A phenylalanine on a loop sits at the centre of this site on UPF0146 protein SAMN04488065_1324, from Halobacteria. The binder is an antibody Fv. All structures and binding effects here are computed, not measured, and may be mistaken.

Target: MTAPRTDLADRLAAYDRLLEVGVGHRPEVAAALADAGATVTAIDVVDATVPDGVEFVRDDVVARRDAIEGGASPPEHYRVDAVYGLNLPAELQRPVLDVARAVGADFLFTTLGFEEPVVPVERESVGRETLYVARSR

Starting design: VH: QVQLVQSGAEVKKPGASVKVSCKAFGYTSTYDAIHWVRQAPGQGLEWVGWISPGEGYTNYAQKFQGRVTMTRDTSISTAYMELSRLRSDDTAVYYCARVSYENGGIDIWGQGTMVTVSS VL: DIQMTQSPSSVSASVGDRVTIACRASESVGQDLNWYQQRPGKAPQLLIYAADDLQSGVPSRFSGSGSGTDFTLTINSLQPEDFATYYCQQQFNGRLTFGGGTKLEIK

Here is the predicted structure of the unmutated complex.
Amino acid sequence: MTAPRTDLADRLAAYDRLLEVGVGHRPEVAAALADAGATVTAIDVVDATVPDGVEFVRDDVVARRDAIEGGASPPEHYRVDAVYGLNLPAELQRPVLDVARAVGADFLFTTLGFEEPVVPVERESVGRETLYVARSR
Amino acid sequence: QVQLVQSGAEVKKPGASVKVSCKAFGYTSTYDAIHWVRQAPGQGLEWVGWISPGEGYTNYAQKFQGRVTMTRDTSISTAYMELSRLRSDDTAVYYCARVSYENGGIDIWGQGTMVTVSS
Amino acid sequence: DIQMTQSPSSVSASVGDRVTIACRASESVGQDLNWYQQRPGKAPQLLIYAADDLQSGVPSRFSGSGSGTDFTLTINSLQPEDFATYYCQQQFNGRLTFGGGTKLEIK
């Protein structure tokens, strides 16, 4: 059972439209954001159950990045103010950053403790976690 | 049904190198980090390092810095650990293992590869 | 690297006993601490993650507690299948370390 991330949800609530990458079986932050009035889409390469108010799309963000680089238009659920990932694998940091830049969104993520950021980021302390931020400008 | 299958046991002389493989089955993600952990006979677990399978990001325990190299071949879903300048206290079972990004625990382990270094 | 010290190094107990195993970190690891069970001749298995959360399929007689530097694994009502060695492991700051292990012997 994943501990509640109330401080993260409060921080991410600064954005109106968000995309969560790699939701897995942890939709609690997305649910809290939707309850707070944000528009939230969650994606993963495997099917996931999400609560009412959150849209789920089965999607591979790496394949999506490649399609966008090849000239495809981003789908509507990628047209957001922020893209975020919780416990985001190091492999996904660059692909998600590339997508976020292509759509003009901020990119925010947390990692497992053994993984350091592999993309340029600023750090924020949010509750007991470190949130890494790459702003779109 | 994710499974990690490792290469077979090795016997080496001091000063040699060993390369252990770890092939993933029932597992299509190219994003999950592979950790390497060893256990000398009758001793505890010792972390060696990790590698990301796609980009090849690595971090090694300080003790192994300069002697270990971790690589991968994504076309065959296989990670490798090479340990050089072997000495008798490198005799151990070497495990590869996957971390769960749901919870941060190492929840899938290979069967282990016994590496024996004898003079 | 953060050093992890387990105590005791071994313990003998009877079926039905309550067993407590301690793990101390040389500096704070928050709740980034996991527990593993290793039966003889087998690879380790995850028991507890994030200091106090049970891995799926682990019996409820296992529990974890603690944060910062001091952590405890508790086994209530010890069963014969709990004969194994137990390890704590931290993953707080880029490199992992394991405790030295606690061997549990069932009388």

Binder residues carry H: (heavy) or L: (light) and are numbered sequentially along each chain; target residues have no prefix. Initially, H:A33, H:H35, H:W50, H:V99 and L:L96 surround that phenylalanine, F114.

## Trial 1

Q: Does L:Q31→A/L:D32→Y weaken predicted binding?

A: No, it is predicted to strengthen it, and both CDR-L1 edits are kept. L:Q31 only grazes R128, whereas alanine rests against it, hydrogen-bonding backbone to backbone. Tyrosine replaces an unengaged aspartate, lies against L112, G113 and E129, and bonds to the T130 backbone. L:D52 also gains a salt bridge to R128. This broader grip plausibly outweighs losses elsewhere, including L:L96's contact with F114.

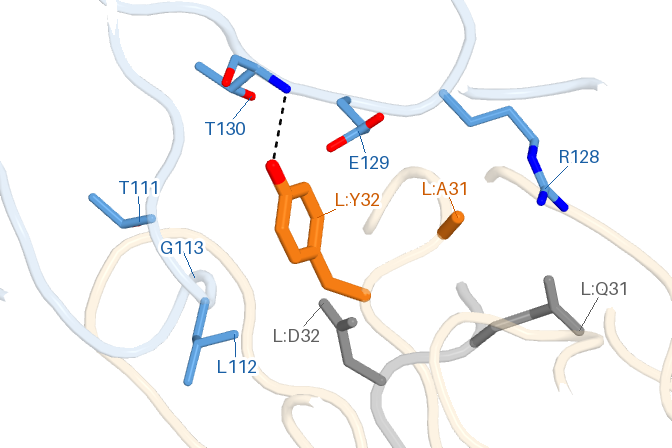
L:Q31→A/L:D32→Y near L112, G113 and R128–T130, with old side chains gray, new ones orange and target residues blue. These views use one predicted model apiece and draw its polar contacts as dashes; the text goes by what most predictions agree on, which may be fewer bonds.

## Trial 2

Q: Is H:Y101→N/L:N93→G likely to strengthen binding?

A: No, it is expected to weaken it. In CDR-H3, H:Y101 contacts P89 and L112 and hydrogen-bonds to E115 and N87; asparagine offers only a backbone bond to R26. Glycine keeps L:N93's backbone bond to G113 but cannot reach R123. Either loss could matter.

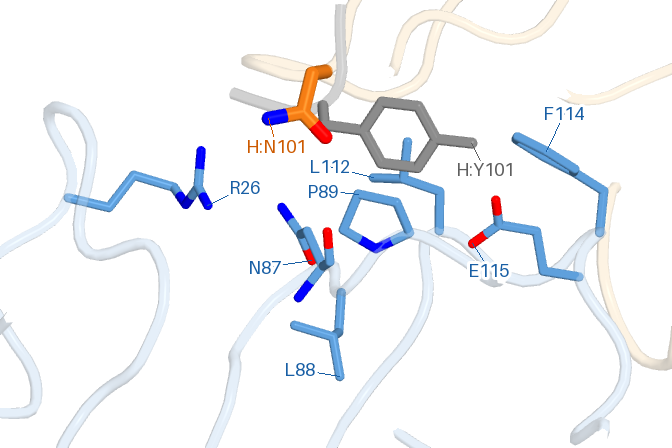
H:Y101→N near R26, N87, P89, L112 and E115.

## Trial 3

Q: Can you tell me whether H:G54→K/L:R95→S improves or worsens predicted binding?

A: It improves the prediction, and both edits carry forward. Lysine retains glycine's backbone bond to E91, while serine, like arginine, only brushes the F114 loop. The contacts do not explain the gain.

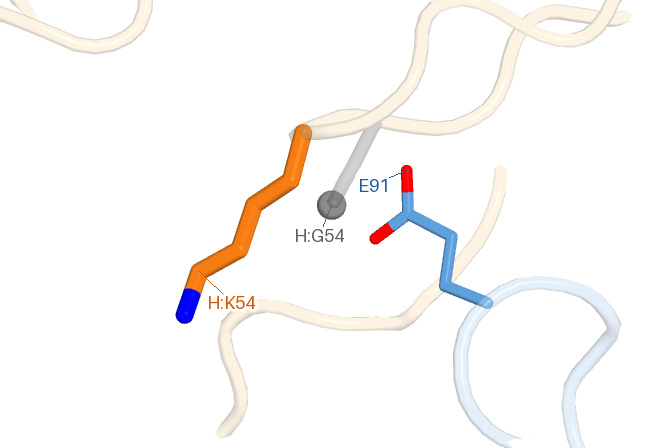
H:G54→K beside E91.

## Trial 4

Q: Does H:S52→K/H:E102→Y lose or gain predicted affinity relative to the best design so far?

A: It loses predicted affinity. Lysine trades serine's hydrogen bond to E91 for salt bridges to E91 and E115, but the backbone bonds from H:K54 and H:E55 to E91 disappear. Tyrosine leans on G24 and H25, sacrificing glutamate's H25 bond and R26 salt bridge. The new charge pairs apparently cannot compensate.

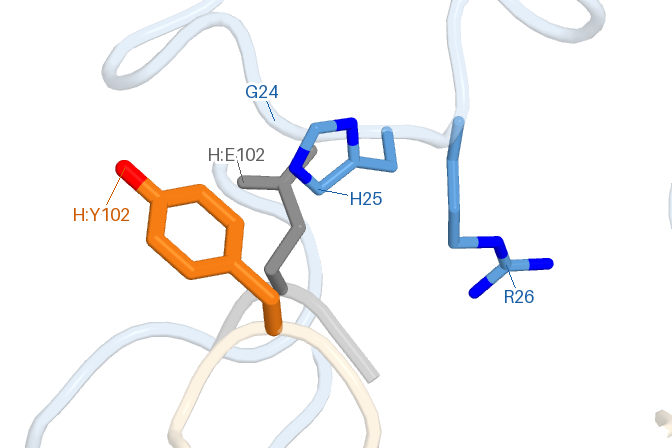
H:E102→Y near G24, H25 and R26.

## Trial 5

Q: Does H:S100→F/L:G94→A retain, exceed or fall short of the modelled binding of the best design so far?

A: It falls short in the model. Phenylalanine, like serine, hardly reaches L112. Alanine meets E116 but loses glycine's backbone bond to G113, and neighbouring L:N93 releases G113 and R123. The added methyl may unsettle CDR-L3.

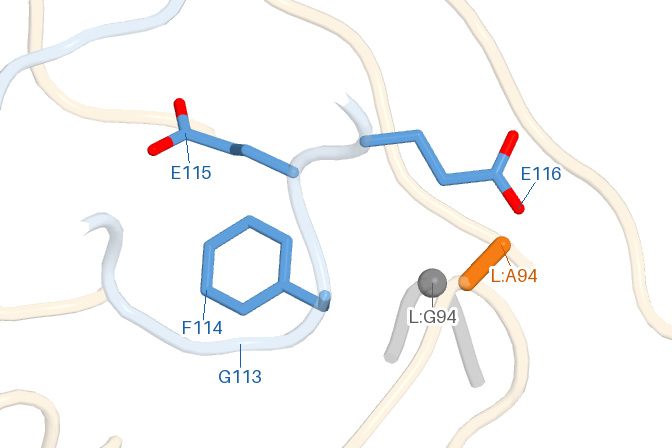
L:G94→A beside G113–E116.

## Trial 6

Q: Would swapping the best design so far for H:S52→D/H:Y101→M improve our hit?

A: No, it is a predicted setback. Aspartate replaces a hydrogen bond to E91 with a like charge, and both CDR-H2 backbone bonds to E91 vanish. Methionine preserves contact with P89 and L112 but lacks tyrosine's hydroxyl and loses E115.

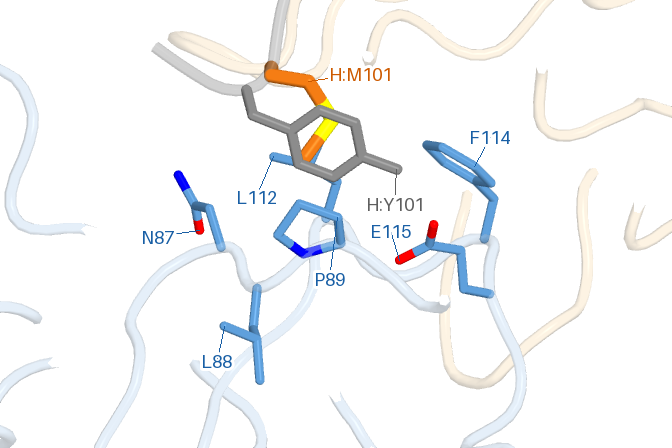
H:Y101→M near N87, P89, L112 and E115.

## Trial 7

Q: Does H:E55→I/H:E102→D weaken predicted binding?

A: No, predicted binding looks about the same, and the edits are not kept. Isoleucine preserves the packing and backbone bond with E91, neither of which requires charge. Aspartate still pairs with R26 and bonds to H25. H:W50's hydrogen bond to the F114 backbone goes without evident cost.

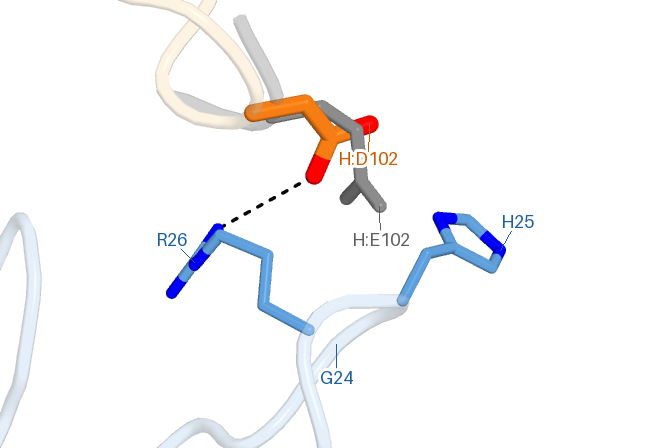
H:E102→D near G24, H25 and R26.

## Trial 8

Q: Is H:Y57→E/L:S95→T likely to strengthen binding?

A: No, weaker binding is predicted. H:Y57 covers A90, E91 and V118, while glutamate finds no lasting contact, probably because it suits neither the nonpolar patch nor the neighbouring acid. Threonine stays as peripheral as serine, so the lost ring is the likelier cause.

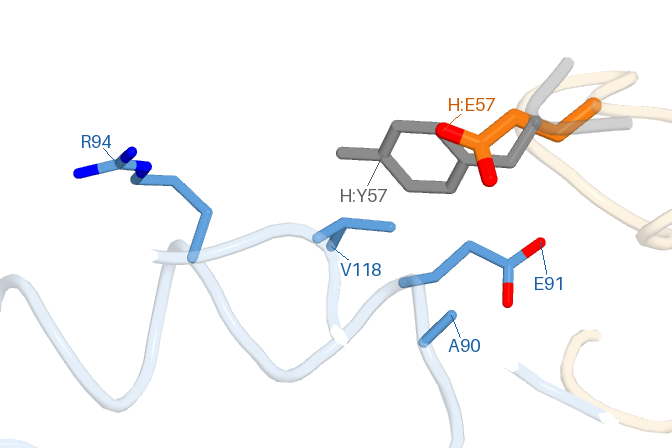
H:Y57→E near A90, E91 and V118.

## Trial 9

Q: Can you tell me whether H:S100→V/L:G94→E improves or worsens predicted binding?

A: It worsens the prediction. Glutamate keeps the backbone bond to G113 but presses against E116, suggesting charge repulsion. Valine loses serine's faint contact with L112, and L:D53 leaves M1.

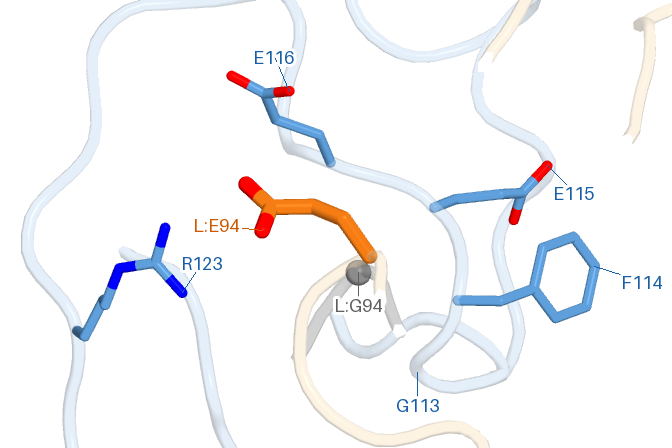
L:G94→E near G113, E116 and R123.

## Trial 10

Q: Does H:S52→N/H:K54→H lose or gain predicted affinity relative to the best design so far?

A: It is predicted to lose affinity. Asparagine still hydrogen-bonds to E91, but H:H54 and H:E55 make no backbone bonds to it, and H:Y57 slips off it. The fit of the whole loop seems to matter more than one side-chain bond.

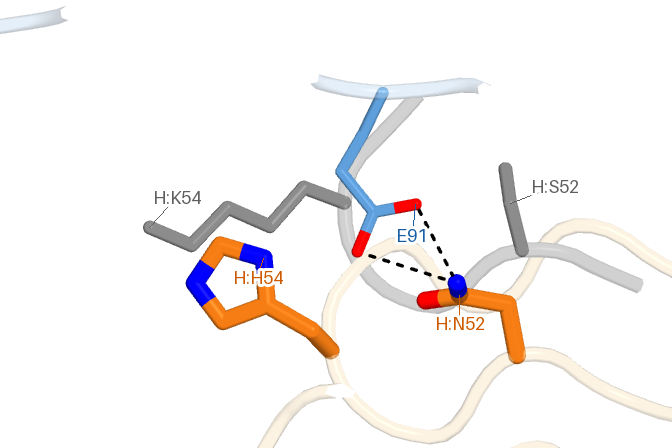
H:S52→N/H:K54→H beside E91.

## Trial 11

Q: Does H:Y101→F/L:D53→K retain, exceed or fall short of the modelled binding of the best design so far?

A: It falls far short, and the model cannot place the binder reliably. Phenylalanine lacks the hydroxyl that bonds to E115, and lysine reverses the charge of a residue bonded to the M1 backbone. Either could contribute, but the new contacts are unknown.

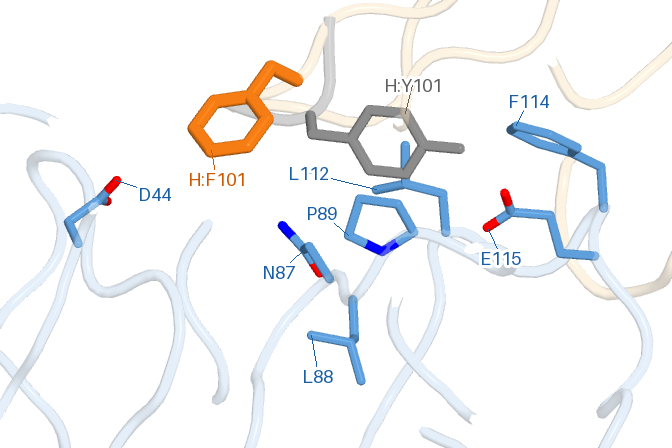
H:Y101→F, overlaid on the earlier design's pose, near P89, L112 and E115.

## Trial 12

Q: Would swapping the best design so far for H:G104→W/L:F92→Y improve our hit?

A: Yes, an improvement is predicted, and both edits stay. Where glycine scarcely meets L112, tryptophan spreads its broad ring against L112 and E129. Tyrosine, like phenylalanine, only skims G113 and T130. The added packing may explain the gain, though neither edit is tested alone.

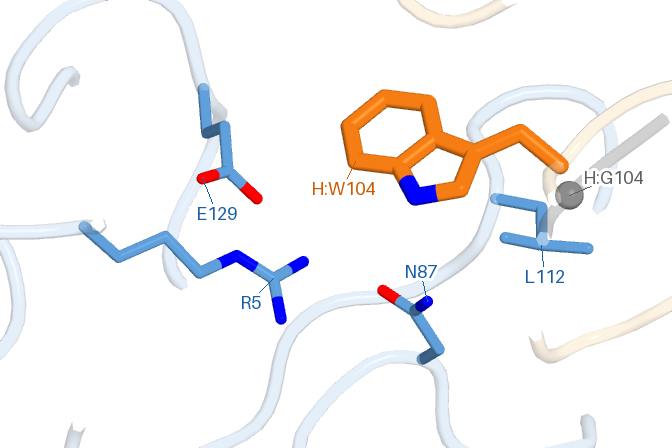
H:G104→W near L112 and E129.

## Trial 13

Q: Does H:Y101→W/L:D53→Y weaken predicted binding?

A: Yes, it does in the model. Tryptophan keeps the backbone bonds to R26 and N87 and touches P89, but abandons L112 and E115. L:Y53 still meets T2 but loses aspartate's bond to the A3 backbone. H:E102's salt bridge to R26 also breaks.

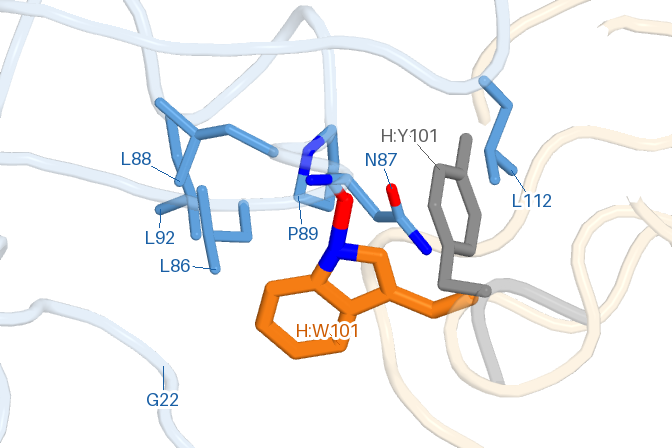
H:Y101→W near N87, P89 and L112.

## Trial 14

Q: Is H:Y101→H/L:D52→Q likely to strengthen binding?

A: No, it is expected to weaken it greatly. The binder adopts a different pose, with a backbone bond from histidine to S73 replacing tyrosine's contacts. Neutral glutamine loses the R128 salt bridge and finds no steady partner. Removing two anchors together may explain the move.

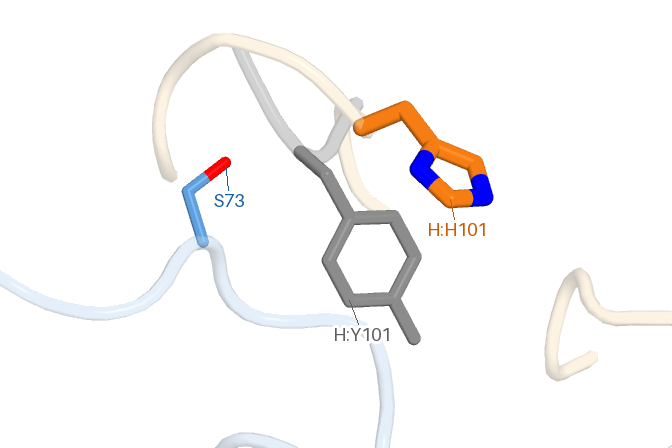
H:Y101→H near S73, with the earlier binder overlaid on the variant's pose.

## Trial 15

Q: Can you tell me whether L:N93→Y/L:G94→L improves or worsens predicted binding?

A: It worsens the prediction sharply, leaving no trustworthy structure of the complex. Both original residues bond to the G113 backbone, and L:N93 also holds R123. Bulkier side chains may prevent that close approach.

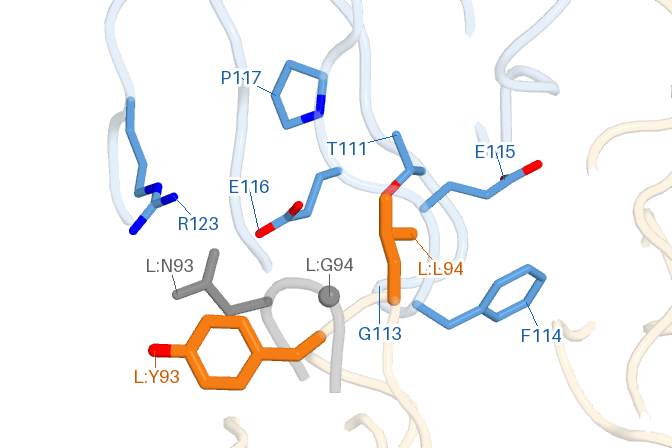
L:N93→Y/L:G94→L, overlaid on the earlier design's pose, near G113, E116 and R123.

## What the target wants

The best design comes from trial 12 and is predicted to bind far better than the start. It carries H:G54→K/H:G104→W/L:Q31→A/L:D32→Y/L:F92→Y/L:R95→S.

Final design: VH: QVQLVQSGAEVKKPGASVKVSCKAFGYTSTYDAIHWVRQAPGQGLEWVGWISPKEGYTNYAQKFQGRVTMTRDTSISTAYMELSRLRSDDTAVYYCARVSYENWGIDIWGQGTMVTVSS VL: DIQMTQSPSSVSASVGDRVTIACRASESVGAYLNWYQQRPGKAPQLLIYAADDLQSGVPSRFSGSGSGTDFTLTINSLQPEDFATYYCQQQYNGSLTFGGGTKLEIK

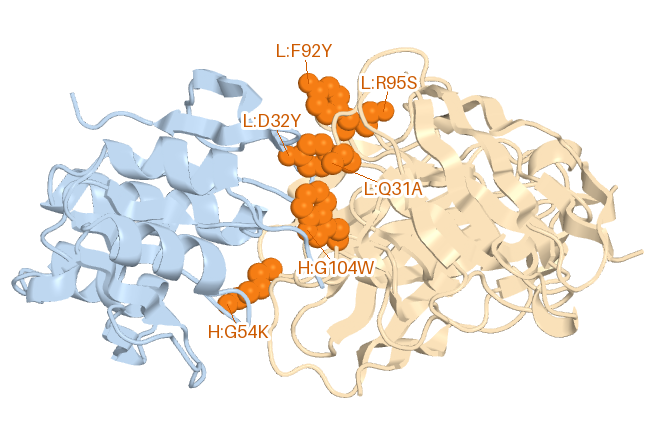
The final complex, with the target pale blue, the binder pale orange and side chains changed from the start as orange spheres.

The predictions favor enclosing F114 with H:A33, H:H35, H:W50, H:V99 and L:Q91, and placing aromatic rings nearby: L:Y32 and H:W104 against L112 and E129, and H:Y57 over A90 and V118. They favor tyrosine at H:101, combining packing with a bond to E115; every variant replacing it fares worse.

Small residues appear to suit close backbone approaches: H:S52 near E91, L:A31 at R128, and L:G94, beside L:N93, at G113. Acids are favored at L:52 for R128 and at H:102 for R26, where glutamate or aspartate serves.

The predictions discourage added bulk or negative charge at H:52 and L:94, and giving up the hydrogen bonds of L:D53 or L:N93. Because every trial pairs two edits, these single-position preferences remain inferences.